Researcher: The target is a YecA family protein from Francisella tularensis: PLSYRAEALTDWIRGFLSGVGLFGLDFENSKDQEIKEAISDLMKISNMDYEALGEDESSEEDFIELLEYTKVAVLLID

The starting design is a 70-residue minibinder: MTEEEEELLEEAIEEVEAAAAAAAEEDDEDEQRERFLDSSLELAFEAEENGNSEKVPFIGLAYLIVLRRR

Here is the predicted structure of the unmutated complex.
Amino acid sequence: PLSYRAEALTDWIRGFLSGVGLFGLDFENSKDQEIKEAISDLMKISNMDYEALGEDESSEEDFIELLEYTKVAVLLID
Amino acid sequence: MTEEEEELLEEAIEEVEAAAAAAAEEDDEDEQRERFLDSSLELAFEAEENGNSEKVPFIGLAYLIVLRRR
């Protein structure tokens, strides 16, 4: 089900972000602004209302966009 | 952390380390990073599908831990 995959994504992101906090990865170097925006965006995605997702094509396309955006944000923070 | 949480994290680290090793077989460093991230997310989706949803945040944390160990 799409909502289960979306729940897993939000949970994965929360685990990742807790690691960022634990390791003190608040970058004050050359990437600070982009990294701060990426973290903010990941926090928003981690709080999405995944139970509102249906099983239709529109919801699936929305999830795929969120998943791809998540990957871009994570790779930027890396 | 409770003892159960430590076990979940340790298991997640082992799985994510295996994903990192498999991704390291790519020639291109950018492809290695993308494969590693993709595999880590696949582990999370599989864990949810198998009813192990409590493990999923530990997979996300393990991804970062293993990434920093490289």

What is the site like?

Modeller: It is mostly helical. The target's Trp12, Phe16, Phe23, Val74 and Leu75 offer hydrophobic surface, bordered by acidic Glu7, Asp11 and Asp78 and basic Lys71. The binder covers it with its second and third helices. All structures and outcomes here are computed predictions, not measurements.

Researcher: Take E48H with R68L. The binder's Glu48 touches the target's Tyr4 and Ala8, close to the like charges of Glu7 and Asp11. Its Arg68 rests on the target's Phe23 and Leu25.

Modeller: The pair is a predicted loss against the start. His48 hydrogen-bonds to Glu7 and Leu68 keeps arginine's partners, but the binder's Tyr63 loses its hydrogen bond to the target's Asp78, and the binder's Leu64 leaves Phe23. Those losses may outweigh the charge relief.

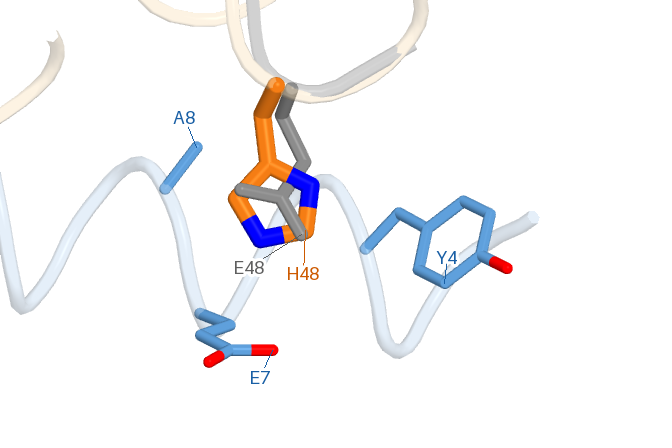
E48H beside the target's Tyr4, Glu7 and Ala8, with the old side chain gray, the new one orange and target residues blue. In every panel, a dashed line is a polar contact in that particular model; the description keeps to bonds found in a majority of the models.

Researcher: And R68L with L67A? The binder's Leu67 lies against the target's Asp78.

Modeller: This variant is inferior by the score. Ala67 hardly reaches Asp78, while Leu68 still meets Phe23 and Leu25. Both variants so far share R68L, which makes it a suspect, though the contacts don't show why.

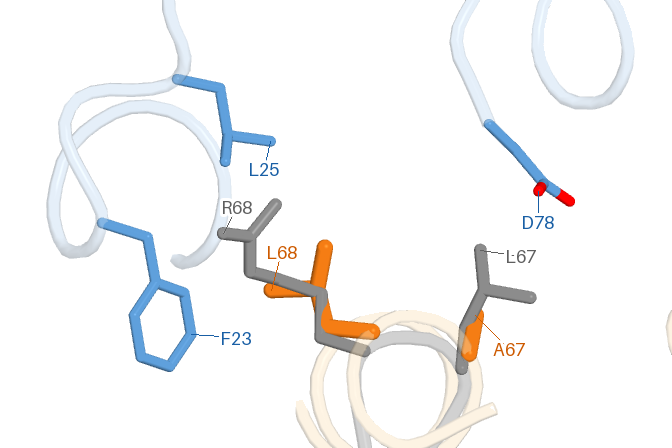
R68L and L67A with the target's Phe23, Leu25 and Asp78.

Researcher: What about E48H, L61R and L67F? The binder's Leu61 only grazes the target's Gly15, Phe16, Ser18, Gly19 and Leu22.

Modeller: The modelled interaction gets weaker. His48 hydrogen-bonds to the target's Glu7 and Arg61 to its Ser18, and Phe67 sits against Asp78. A charge beside largely nonpolar surface, or a ring against a carboxylate, could be costly, but neither is isolated.

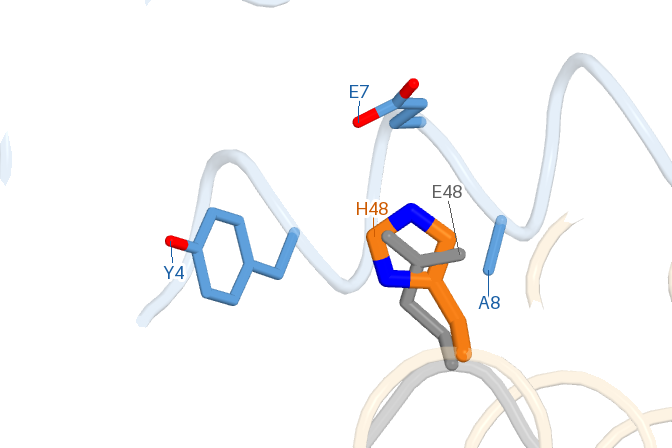
E48H near the target's Tyr4, Glu7 and Ala8.

Researcher: Suppose E48H comes with S53P, where the binder's serine just brushes the target's Asp11.

Modeller: The score is about level. His48 again bonds to Glu7, Pro53 stays marginal, and the binder's Leu64 loses the target's Leu25. An added hydrogen bond need not improve a design.

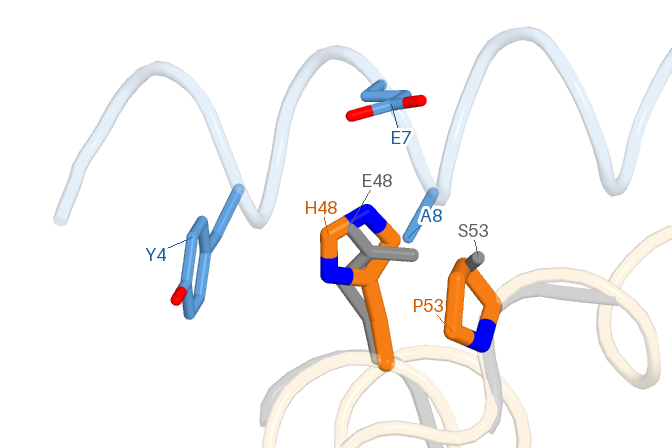
E48H and S53P, with the target's Tyr4, Glu7 and Ala8 drawn.

Researcher: How about A44I and V56R? The binder's Ala44 and Val56 both touch the target's Trp12, and Val56 also meets Ala8 and Asp11.

Modeller: Together they are predicted to be harmful. Ile44 adds contact with Ala8, and Arg56 forms a salt bridge with Asp11 but leaves Trp12. The binder's Ser40 also loses its hydrogen bond to Trp12. A salt bridge may be poor compensation for disturbing the fit around that ring.

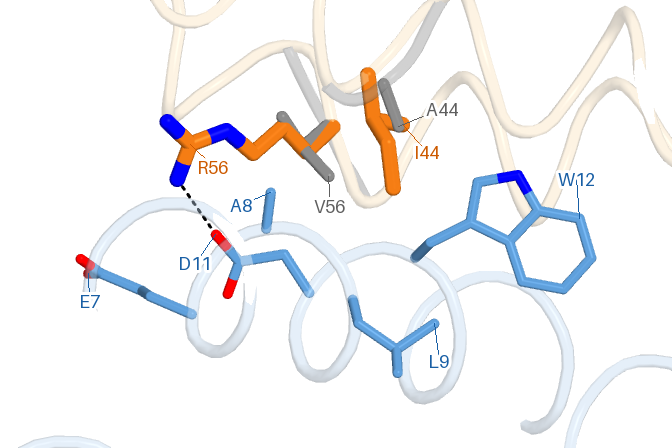
V56R and A44I among the target's Glu7, Ala8, Leu9, Asp11 and Trp12.

Researcher: What of E34I and E48M? The binder's Glu34 skims the target's Leu75, and Glu48 still faces the acidic patch.

Modeller: They are predicted to be harmless, with no clear gain. Ile34 remains peripheral, Met48 lies along the target's Tyr4, Glu7 and Ala8, and the binder's Leu64 loses Leu25. Removing the charge repulsion seems insufficient here.

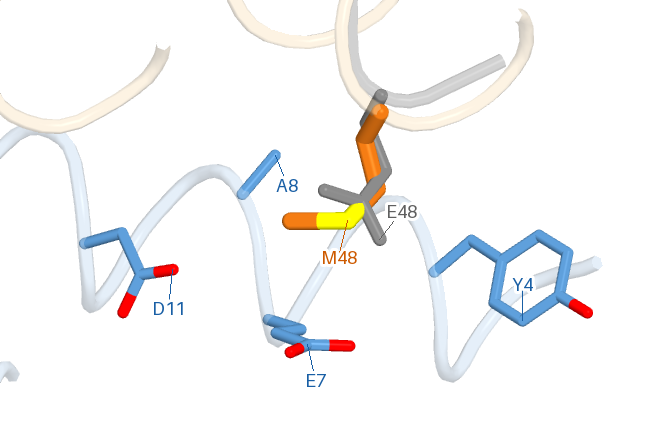
E48M with the target's Tyr4, Glu7, Ala8 and Asp11.

Researcher: Consider S40A, E54D and L67A. The binder's Ser40 hydrogen-bonds to the target's Trp12, Glu54 has no lasting contact, and Leu67 touches Asp78.

Modeller: This is a predicted gain and becomes the best design so far, with all three changes carried forward. Ala40 bonds to Trp12 through its backbone, and Asp54 stays clear of the target. Ala67 largely withdraws from Asp78, which the binder's Leu64 now reaches. Alanine's preference for helices may help, but no single change can take the credit.

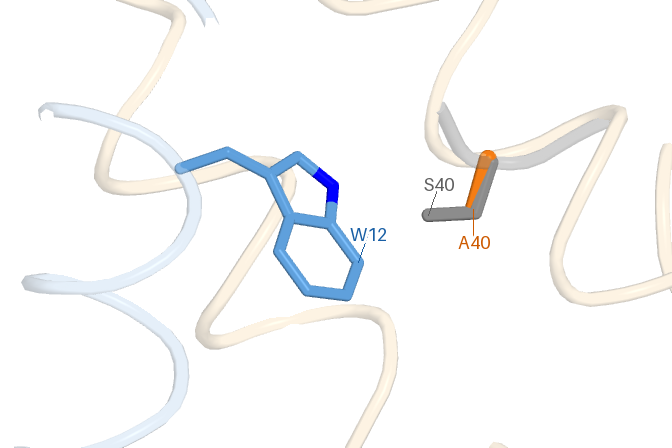
S40A beside the target's Trp12.

Researcher: From there, what do L41A and R68A do? The binder's Leu41 sits against the target's Trp12 and Lys71, and Arg68 against Phe23.

Modeller: The modelled interaction gets much weaker. Ala41 scarcely reaches Trp12 and Ala68 has no stable partner. The binder's Ala40 loses its hydrogen bond, and its Tyr63 and Leu64 lose packing against Asp78. Shortening both side chains probably removes support from separate parts of the interface.

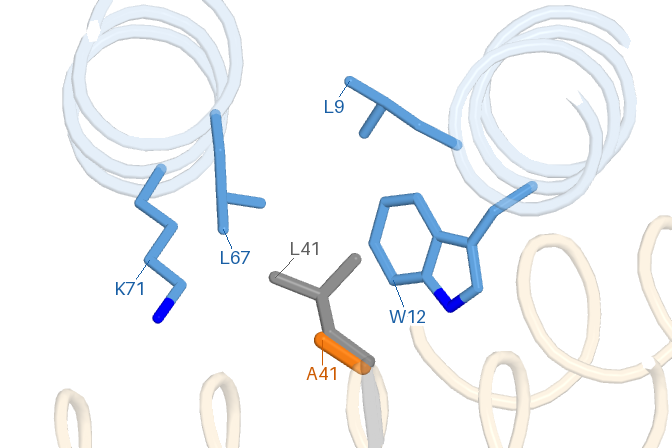
L41A with the target's Leu9, Trp12, Leu67 and Lys71.

Researcher: And E34R with E48H, replacing the binder's glutamates near the target's Leu75 and Glu7?

Modeller: There is neither a clear predicted gain nor a loss. Arg34 finds no steady partner. His48 touches the target's Tyr4, Glu7 and Ala8, this time hydrogen-bonding to the backbone of Tyr4. Position 34 seems too peripheral to matter much.

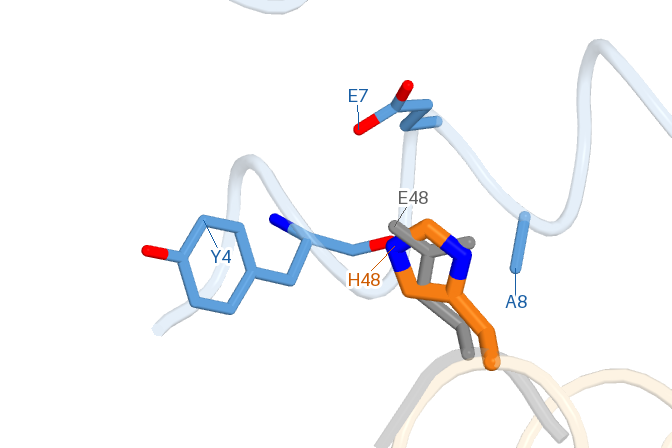
E48H against the target's Tyr4, Glu7 and Ala8.

Researcher: What if E48H, by the same acidic patch, accompanies R70S? The binder's terminal Arg70 makes no regular target contact.

Modeller: That variant is superior by the score, so both changes join the best design so far. His48 packs against the target's Tyr4, Glu7 and Ala8 and hydrogen-bonds to Glu7, while Ser70 stays away. Trading repulsion for a hydrogen bond makes chemical sense, but earlier variants with E48H show no gain, so the benefit belongs to this combination.

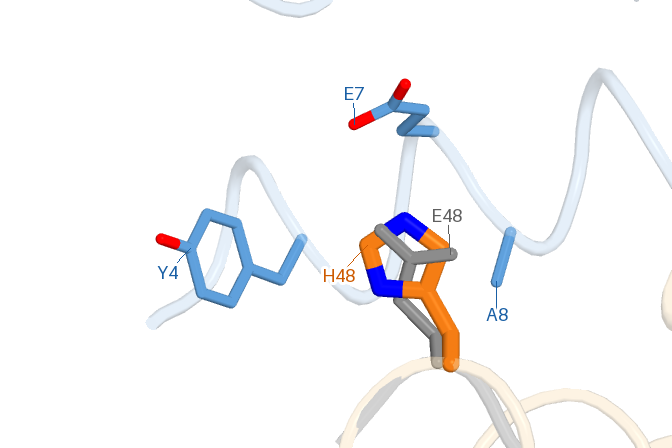
E48H and the target's Tyr4, Glu7 and Ala8.

Researcher: How do G60L and L61M fare? The binder's Gly60 lightly touches the target's Trp12, Gly15 and Phe16, and Leu61 skirts the stretch from Gly15 to Gly19.

Modeller: They bring a large predicted loss. The binder can no longer be placed with confidence, so there are no reliable new contacts. Glycine may let the helices approach closely, leaving no room for leucine, although L61M could contribute.

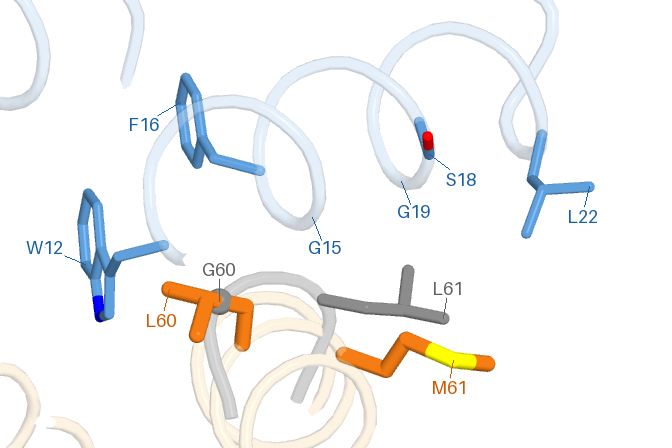
G60L and L61M with the target's Trp12, Gly15, Phe16, Ser18, Gly19 and Leu22.

Researcher: Take L61Y and Y63V. Unlike the loosely touching Leu61, the binder's Tyr63 contacts the target's Trp12, Phe16 and Val74 and hydrogen-bonds to Asp78.

Modeller: The result is far inferior by the score. Tyr61 gains packing on the target's Gly19 and Leu22, but Val63 keeps only Trp12 and Phe16. The binder's Leu37 and Ala40 also lose their hold on Trp12. Valine probably cannot replace a ring that spans hydrophobic surface and ends in a hydrogen-bond donor.

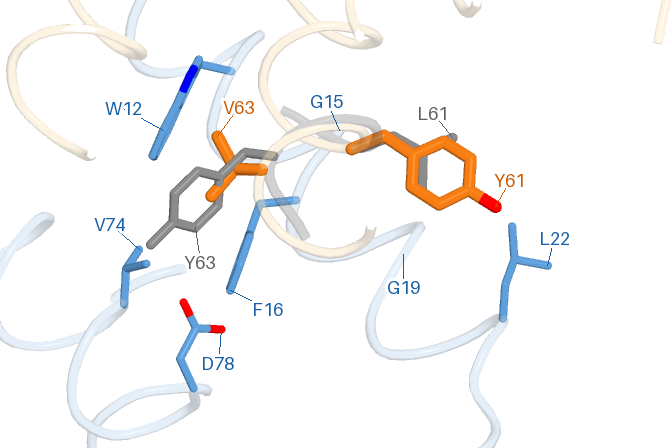
Y63V and L61Y with the target's Trp12, Gly15, Phe16, Gly19, Leu22, Val74 and Asp78.

Researcher: What about V56R with R68D? The binder's Val56 touches the target's Ala8, Asp11 and Trp12, and Arg68 covers Phe23 and Leu25.

Modeller: These are predicted to be very harmful. Arg56 forms salt bridges with Glu7 and Asp11 but again leaves Trp12, and the binder's His48 loses its bond to Glu7. Asp68 makes no lasting contact. Arginine at 56 may compete with histidine, while aspartate seems too short and polar to cover Phe23.

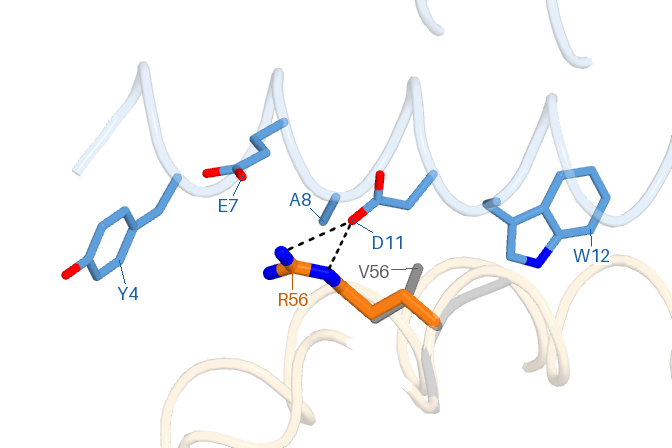
V56R with the target's Tyr4, Glu7, Ala8, Asp11 and Trp12.

Researcher: And F45A with A67M? The binder's Phe45 nestles against the target's Arg5, Ala8, Leu9 and Phe63, while Ala67 hardly meets Asp78.

Modeller: The modelled interaction weakens. Ala45 loses all those contacts. Met67 reaches Asp78, but the binder's Leu64 no longer does. Emptying the space that the phenyl ring fills is the likeliest cost.

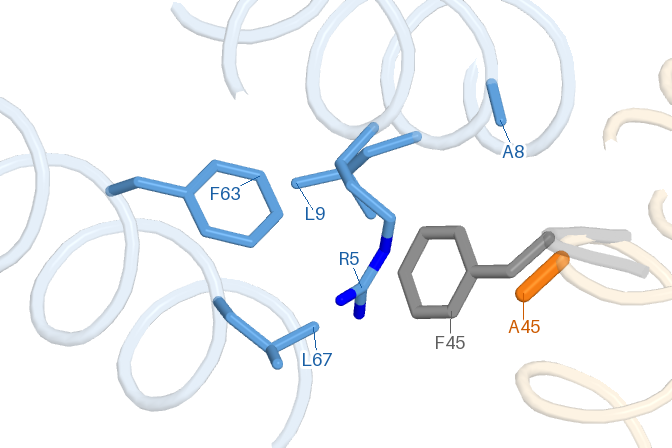
F45A with the target's Arg5, Ala8, Leu9, Phe63 and Leu67.

Researcher: Consider D38E, F45Q and L64A, which replace that ring too. The binder's Asp38 forms a salt bridge with the target's Lys71, and Leu64 touches Phe16, Gly19, Val20, Phe23 and Asp78.

Modeller: It is a predicted loss. Glu38 keeps the bridge, but Gln45 retains only Arg5, and Ala64 only Phe16 and Gly19. The binder's Arg33 also loses a salt bridge to Asp78. Reduced hydrophobic coverage probably explains much of it.

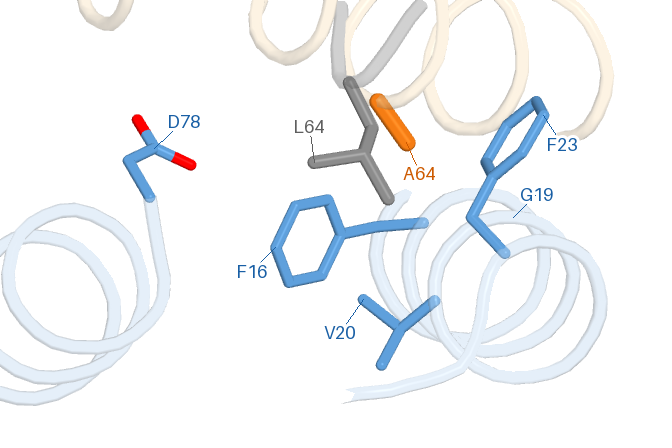
L64A with the target's Phe16, Gly19, Val20, Phe23 and Asp78.

Researcher: What happens with L37Q, A44V and I65V? The binder's Leu37 lies among the target's Trp12, Lys71, Val74 and Leu75, Ala44 touches Trp12, and Ile65 touches Phe23.

Modeller: The score marks this variant as far inferior. Gln37 hydrogen-bonds to the backbone of Lys71 but gives up Trp12 and Val74. Val44 adds Ala8, Val65 keeps Phe23, and the binder's Ala40 loses its bond to Trp12. A polar amide probably suits this hollow poorly, and branching at 44 may crowd the tryptophan.

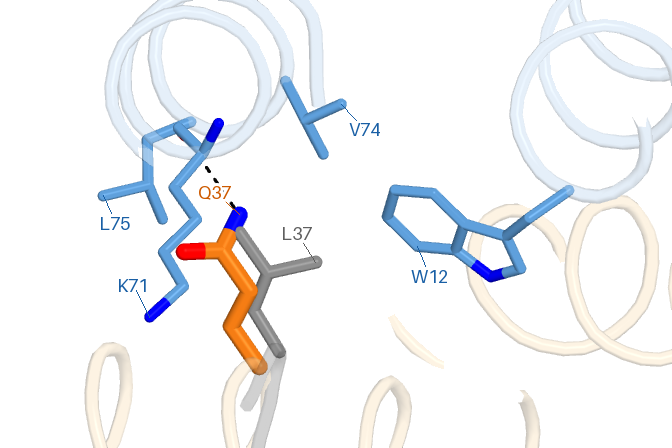
L37Q with the target's Trp12, Lys71, Val74 and Leu75.

Researcher: How about D38R, F45Y and V56F? They replace the binder's partner for the target's Lys71, its ring against Leu9 and Phe63, and its valine beside Trp12.

Modeller: The predicted loss is large. Arg38 loses the salt bridge, as expected of a like charge. Tyr45 keeps only the target's Arg5, and Phe56 gains Glu7 but leaves Trp12. The binder's Ala44 also leaves Trp12, and His48 loses its hydrogen bond. Both new rings may be too bulky, though their effects cannot be separated from the charge reversal.

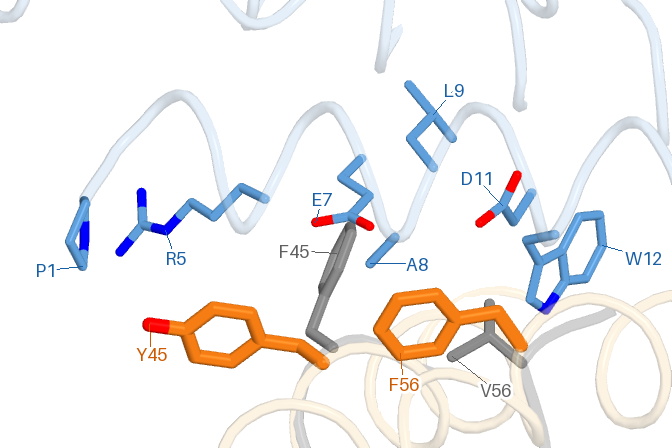
V56F and F45Y with the target's Pro1, Arg5, Glu7, Ala8, Leu9, Asp11 and Trp12.

Researcher: And D38E, H48K and P57I? The binder's Asp38 pairs with the target's Lys71, His48 bonds to Glu7, and Pro57 touches Asp11.

Modeller: The modelled interaction is essentially unchanged, and the changes are not kept. Glu38 preserves its salt bridge, Lys48 forms one with Glu7, and Ile57 still touches Asp11. The binder's Ala40 loses its hydrogen bond and Phe45 leaves Leu9. These positions seem tolerant when charges stay complementary.

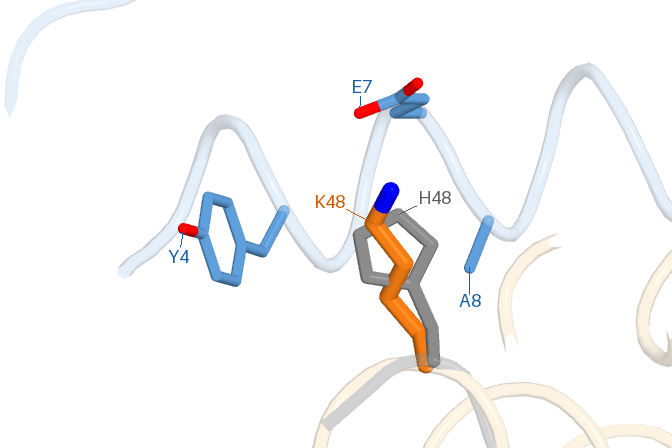
H48K with the target's Tyr4, Glu7 and Ala8.

Researcher: What about A44P, H48D and Y63F? The binder's Ala44 touches the target's Trp12, while His48 and Tyr63 hydrogen-bond to Glu7 and Asp78 respectively.

Modeller: The combination is predicted to be severely harmful, and no dependable bound arrangement emerges. Proline could disrupt the second helix, aspartate puts negative charge back near Glu7, and phenylalanine lacks the hydroxyl for Asp78. Any of these might contribute.

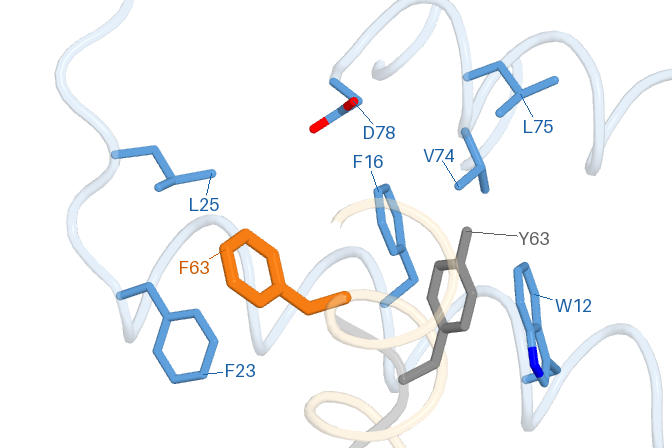
Y63F with the target's Trp12, Phe16, Phe23, Leu25, Val74, Leu75 and Asp78.

Researcher: Which design is best overall?

Modeller: The one carrying S40A, E48H, E54D, L67A and R70S. It is superior to the start by the score, and its interface is predicted with confidence. Its sequence is: MTEEEEELLEEAIEEVEAAAAAAAEEDDEDEQRERFLDSALELAFEAHENGNSDKVPFIGLAYLIVARRS

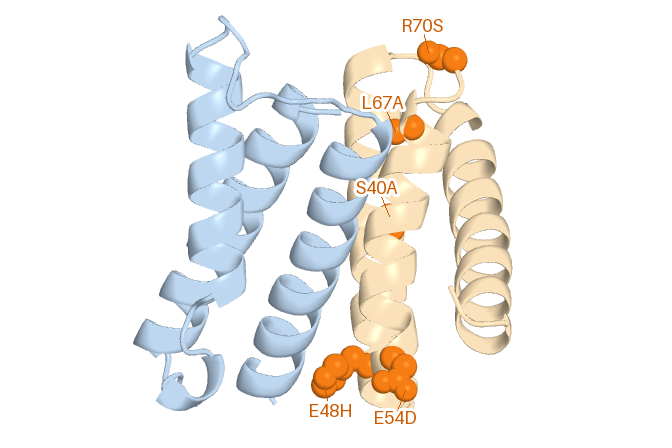
The final complex, with the target pale blue, the binder pale orange and side chains that differ from the start as orange spheres.

Researcher: So what does this target want from a binder?

Modeller: The predictions favor a close hydrophobic fit around the target's Trp12, supplied by the binder's Leu37, Leu41, Val56 and Ile59, with small residues at 40, 44 and 60. They favor phenylalanine at 45 against the target's Leu9 and Phe63, and tyrosine at 63 reaching Asp78. The binder's Leu64, Ile65 and long Arg68 cover the target's Phe23.

At the edges, they favor an acid at binder position 38 for the target's Lys71, and histidine or lysine at 48 for Glu7, with the binder's Arg33 pairing with Asp78. Binder positions 34 and 57 look more forgiving.

Because the changes come in groups, each preference is an inference. The predictions argue against shrinking the large hydrophobic side chains, adding bulk at binder positions 44, 56 or 60, replacing Arg68 with something shorter, putting proline at 44, or trading packing on the target's Trp12 for a new polar contact.